# Fitting a helical minibinder to a YraN family protein

This site on a YraN family protein from Sporomusaceae poses a problem of mixed chemistry. Aromatic and aliphatic side chains lie beside arginines, glutamines and exposed loop backbone, so a binder has to cover a greasy surface without stranding the polar groups around it.

Target sequence: MFIASTSALVGGGREMARHLAFGLSGEECAANWLVKEGYIILERRFRCQMGEIDIIARLGRVIIFIEVKARRSTEYGSPAEAVTWGKQRKLLRTAQLWLQQKGLTEAVCRMDVIEVLQQEEAPTIHHIPNAFGM

Starting binder, 69 residues: MSKSYARKIVRLLRRALKGKSRSDREEVVRKVLRLLMKSGNFTWAEVFFVFVEFENLLEELERRERRRR

The predicted pose of the binder on its target:
Amino acid sequence: MFIASTSALVGGGREMARHLAFGLSGEECAANWLVKEGYIILERRFRCQMGEIDIIARLGRVIIFIEVKARRSTEYGSPAEAVTWGKQRKLLRTAQLWLQQKGLTEAVCRMDVIEVLQQEEAPTIHHIPNAFGM
Amino acid sequence: MSKSYARKIVRLLRRALKGKSRSDREEVVRKVLRLLMKSGNFTWAEVFFVFVEFENLLEELERRERRRR
């Protein structure tokens, strides 16, 4: 896998450290964290016409659909990311399709958010369980 | 959660949503569905059934408003 870019060699130590932190995607960081915390990854980047789900995992008997949000510490966007009904519909219908394909529509499910704060040295993980529709 | 419980929720929502804008209706149903899922006591099938009923309710109310005016 090619993850190093020529831009990783540009600038001083702080620029290189920042580019190295970007070498792992937010999704990869989240997946690694989940495994360390005892989750079993069932699928990544599940896509259909209705939408996509970043990570699908299991903890015990619970299926967890996970949205990964990568952020920089100084990012100045909307103070609260509004989840619209439209986004909620797409997520639920995408999850339904996956569950149907696996024969798991009777499972207990949860929807989580994992925020990955990208920093110079190492990313910080903020796990928000039951953050449905955020 | 039984189907009768879900239908009771829909009946209550129908009354609460009268006179609200489409945007306000969407926010109310989104919040209710979020609360049901956050409780953690429901199977996916139960949650998805309620979700479909909320979709149908929003569409029904929009259709009725178009017919009246």

All structures and outcomes here are computed, and no experiment backs them.

At the start, the binder's helix 2 runs past target W85 and F132. Helix 3 lies along the target helix bearing R89, L92, R93 and Q96, and its first residues hydrogen-bond to the backbone of the following target loop. Each candidate is made from the best design so far, the incumbent, and compared with it.

## R30E

R30E is predicted to be very harmful. In helix 2, binder R30 lies against target V83, W85 and Q88 and hydrogen-bonds to the V83 backbone. With glutamate, the binder has no reliable placement. A carboxylate probably sits badly beside an aromatic ring, and it cannot donate a hydrogen bond to a backbone carbonyl.

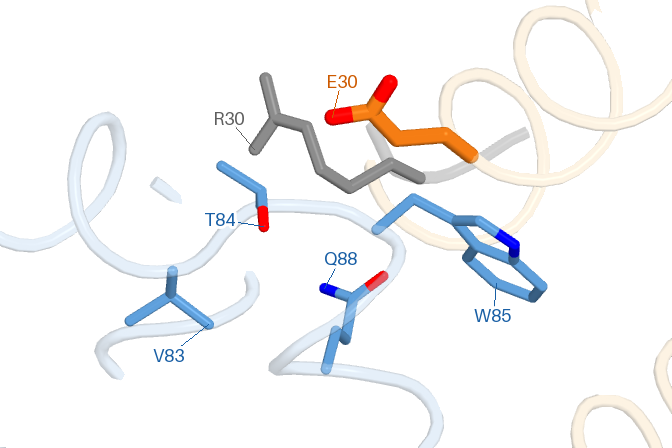
R30E near target V83, T84, W85 and Q88, with the old side chain gray, the new one orange and target residues blue. In every panel, a dashed line is a polar contact in that particular model; a bond that most other predictions lack is treated as absent in the text.

## E26M

With E26M, the modelled interface deteriorates sharply. Binder E26, a turn earlier in helix 2, rests against target W85. Methionine might seem a natural partner for tryptophan, yet no convincing complex emerges. The original contact alone does not explain so large a loss.

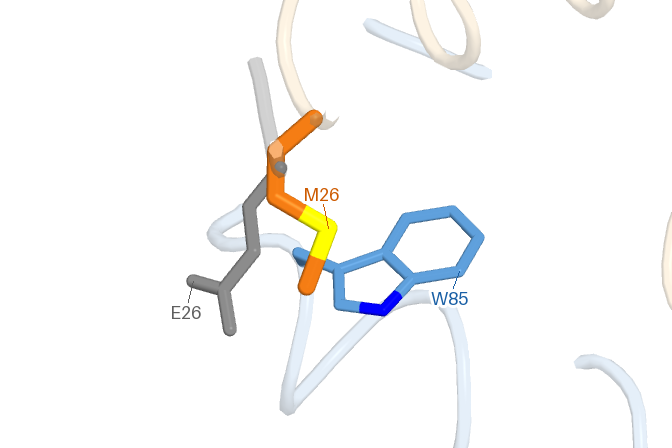
E26M beside target W85.

## W44L

The replacement W44L is predicted to do substantial harm. Binder W44, in helix 3, nestles among target L92, A95, Q96, L99, C109 and M111. Leucine keeps much of this company and reaches target F65, but loses Q96 and C109. The backbone hydrogen bonds from binder positions 44 and 45 to target A107 and T105 also disappear. A smaller, branched side chain may be unable to seat this end of the helix.

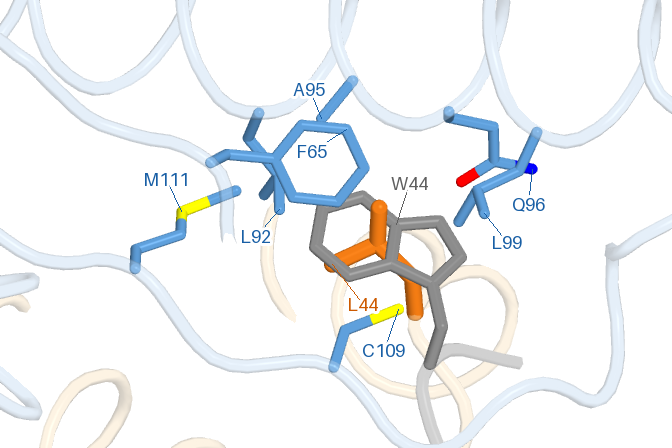
W44L among target F65, L92, A95, Q96, L99, C109 and M111.

## L33Y

L33Y makes the modelled interface deteriorate severely. Binder L33 in helix 2 touches target F132, whereas the tyrosine candidate cannot be placed with any certainty. The likely difficulty is fitting a larger, rigid ring and its hydroxyl into a space suited to leucine.

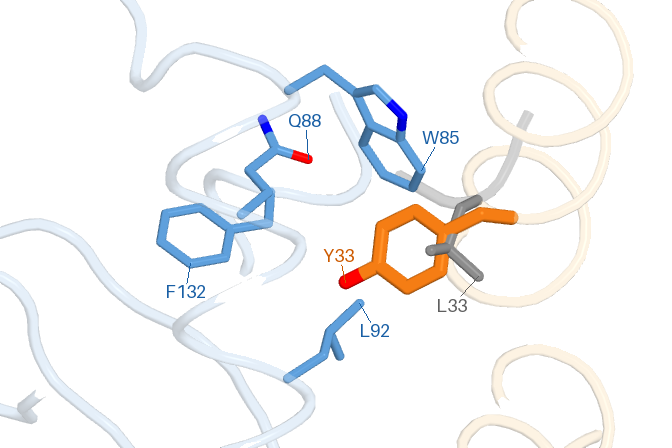
L33Y with target W85, Q88, L92 and F132.

## V52H

V52H is predicted to be harmful. In helix 3, binder V52 only grazes target R93, and histidine similarly brushes Q96. Elsewhere, binder W44 loses its hydrogen bond to target Q96, while binder N41, F42 and F48 gain contacts with target V108, C109 and L92, respectively. These mixed changes offer no clear cause.

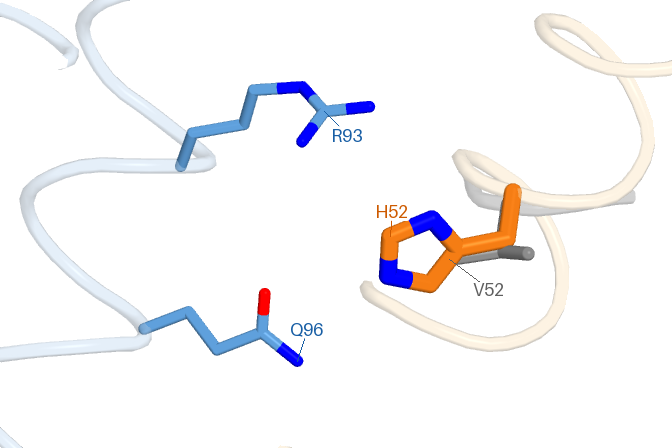
V52H near target R93 and Q96.

## E55R

The modelled interface deteriorates greatly with E55R. Binder E55 in helix 3 forms salt bridges with target R89 and R93 and touches W85. Arginine leaves the binder without a dependable position, plausibly because it removes the counter-charge and brings another cation to a positive patch.

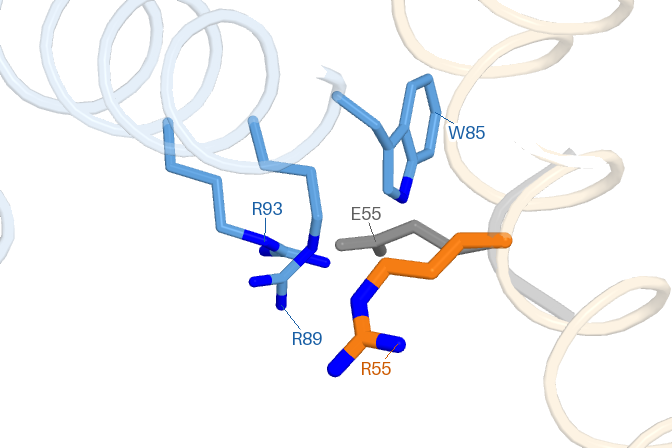
E55R laid onto the earlier design's pose, with target W85, R89 and R93.

## E26R

E26R is predicted to be strongly harmful. Arginine could in principle stack on target W85, where binder E26 rests, but no credible arrangement results. Together with methionine, this suggests that glutamate supplies something beyond a long side chain.

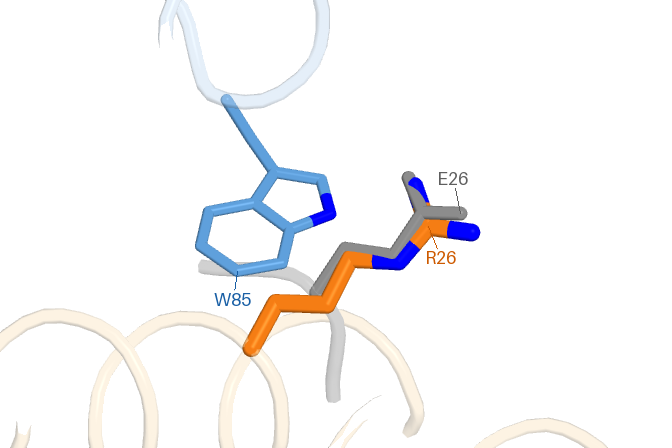
E26R next to target W85.

## K38A

With K38A the modelled interface improves, and this candidate replaces the starting design as incumbent. Binder K38 in helix 2 hardly reaches target N130, whereas alanine settles against it. Binder T43 and W44 gain contacts with target E106 and T105, although binder R30 loses its hydrogen bond to target V83 and binder L58 leaves target W85. A small, helix-favoring residue may allow a closer approach here.

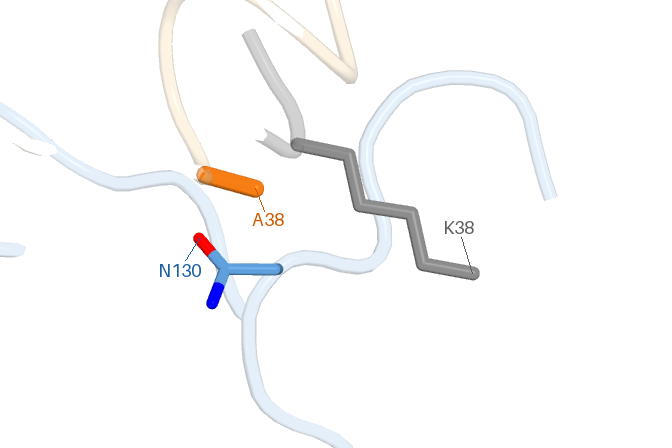
K38A beside target N130.

## E26D

E26D is predicted to be very harmful. Aspartate keeps the charge of binder E26 but is a methylene shorter, and the complex becomes uncertain. Since methionine and arginine also fail, both glutamate's charge and its reach may matter beside target W85, though the contacts do not show why.

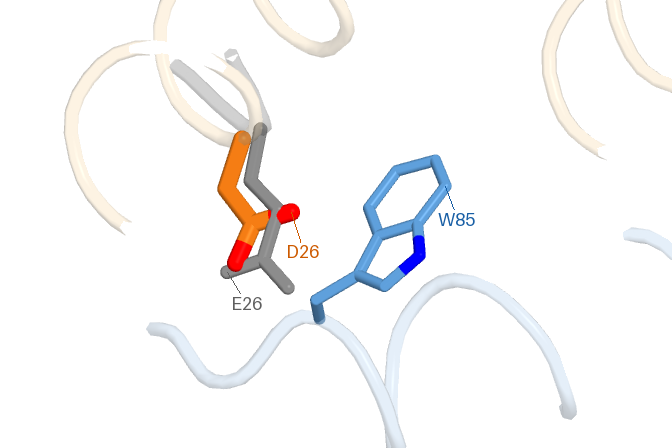
E26D laid onto the earlier design's pose, next to target W85.

## E55F

E55F brings a steep deterioration of the modelled interface. The incumbent's E55 pairs with target R89 and R93, while the phenylalanine candidate finds no well-defined placement. Rings can interact favorably with arginine, but both replacements tried here point to a need for the negative charge.

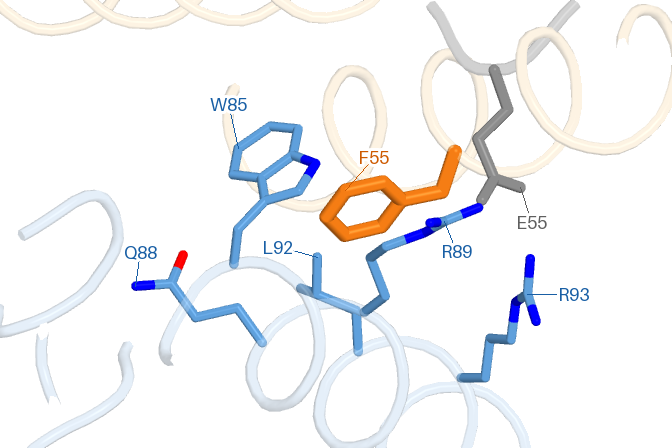
E55F with target W85, Q88, R89, L92 and R93.

## F51R

The prediction for F51R is that it is highly harmful. Binder F51 in helix 3 fits among target W85, R89, L92 and R93. With arginine there is no trustworthy complex, presumably because hydrophobic packing is lost and a positive charge arrives beside the target's arginines.

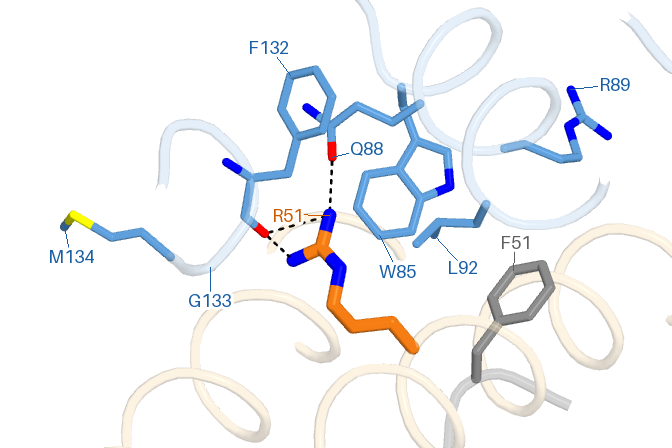
F51R with target residues including W85, R89, L92 and F132.

## W44F

W44F is predicted to be harmless, but offers no clear gain and is not kept. Phenylalanine retains contact with target L92, A95, Q96, L99 and C109, along with the backbone hydrogen bond to A107. It gives up target M111, T105 and the hydrogen bond to Q96. Set against leucine, this suggests that a broad aromatic face matters more than the indole's hydrogen bond.

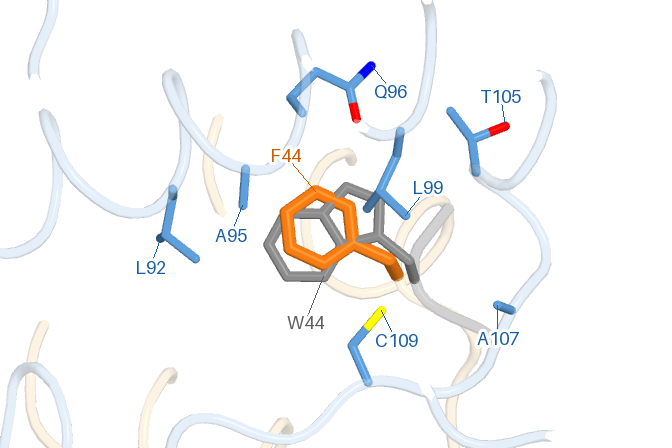
W44F among target L92, A95, Q96, L99, T105, A107 and C109.

## R34H

R34H leaves the modelled interface about as good as before, so the incumbent stands. Binder R34 in helix 2 touches target F132 and M134, and histidine keeps only M134. Binder L33 shifts from target F132 to W85, and binder R30 regains its hydrogen bond to target V83. The gains may offset the losses.

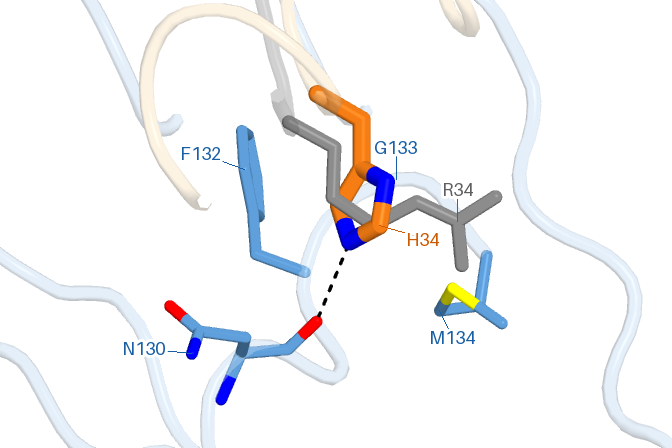
R34H near target N130, F132, G133 and M134.

## T43H

T43H is predicted to be neutral and is not carried forward. In the binder loop before helix 3, threonine touches target E106, while histidine meets V108 instead. Binder R30 gains contacts with target V83, T84 and Q88, but other helix 2 residues lose contacts with target M111, N130 and F132. This loop position seems to allow some latitude.

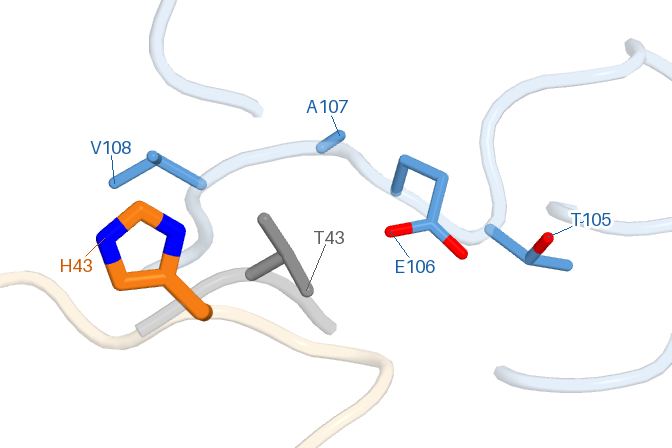
T43H alongside target T105, E106, A107 and V108.

## R30M

R30M is predicted to be helpful and joins K38A in the incumbent. Just before this replacement, binder R30 touches target W85, Q88 and G133 without hydrogen-bonding to V83. Methionine keeps these neighbors and adds target F132, while binder L33 and L58 pick up target W85. The position appears to reward flexible nonpolar packing, which arginine's stem partly supplies and glutamate supplies poorly.

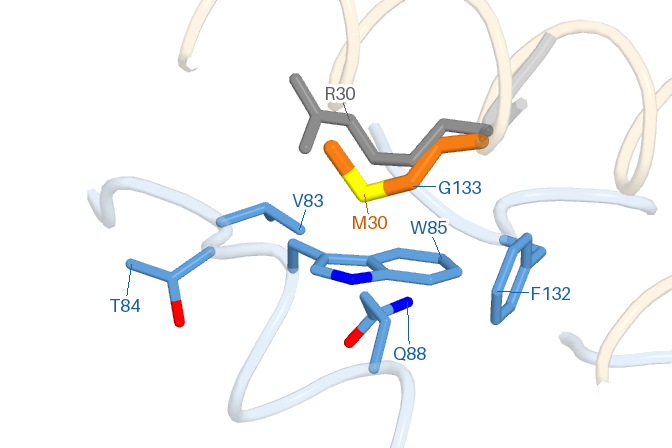
R30M among target V83, T84, W85, Q88, F132 and G133.

## M37F

With M37F the modelled interface holds steady, and methionine stays. Binder M37 in helix 2 lies against target M111 and F132. Phenylalanine keeps both and adds target L92, while binder W44 trades target M111 for target F65. The extra bulk seems to redistribute hydrophobic packing without improving it.

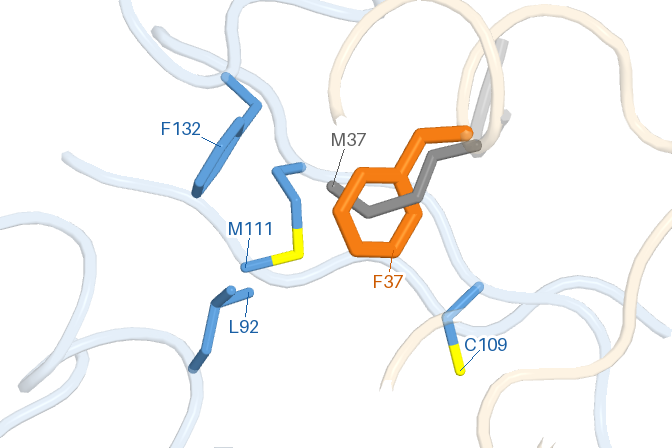
M37F with target L92, C109, M111 and F132.

## K38A/R30M

The best design of the run is K38A/R30M. Its modelled interface is greatly improved over the start and is predicted with confidence.

Final sequence: MSKSYARKIVRLLRRALKGKSRSDREEVVMKVLRLLMASGNFTWAEVFFVFVEFENLLEELERRERRRR

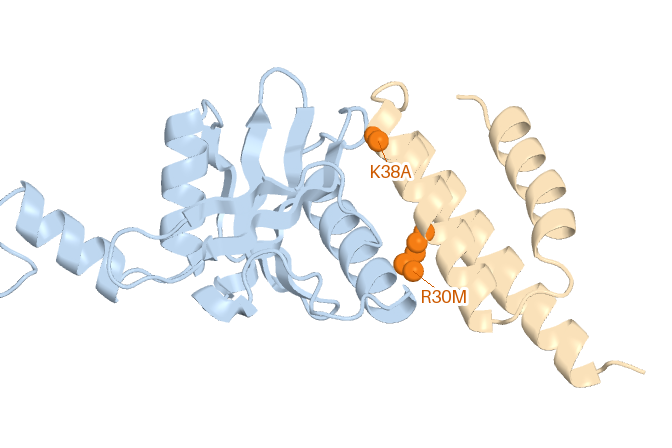
The whole final complex, with the target pale blue, the binder pale orange and the K38A/R30M side chains as orange spheres.

## What this target wants from a binder

On the binder's helix 3, the predictions favor an aromatic residue at 44, tryptophan or phenylalanine, against target L92, A95, L99 and C109, with nearby backbone bonded to the target loop. They also favor phenylalanine at binder 51 against target W85 and L92, and glutamate at binder 55 opposite target R89 and R93.

On helix 2, they favor methionine at 30 and leucine at 33 spanning target W85 and F132, methionine or phenylalanine at 37, and a small alanine at 38 beside target N130. Binder E26 is best retained, although its role is unexplained, while positions 34 and 43 tolerate histidine.

The binder replacements they discourage are glutamate at 30, tyrosine at 33, leucine at 44, arginine at 51, histidine at 52 and removal of the acid at 55. At 26, even the conservative step to aspartate is predicted to be costly.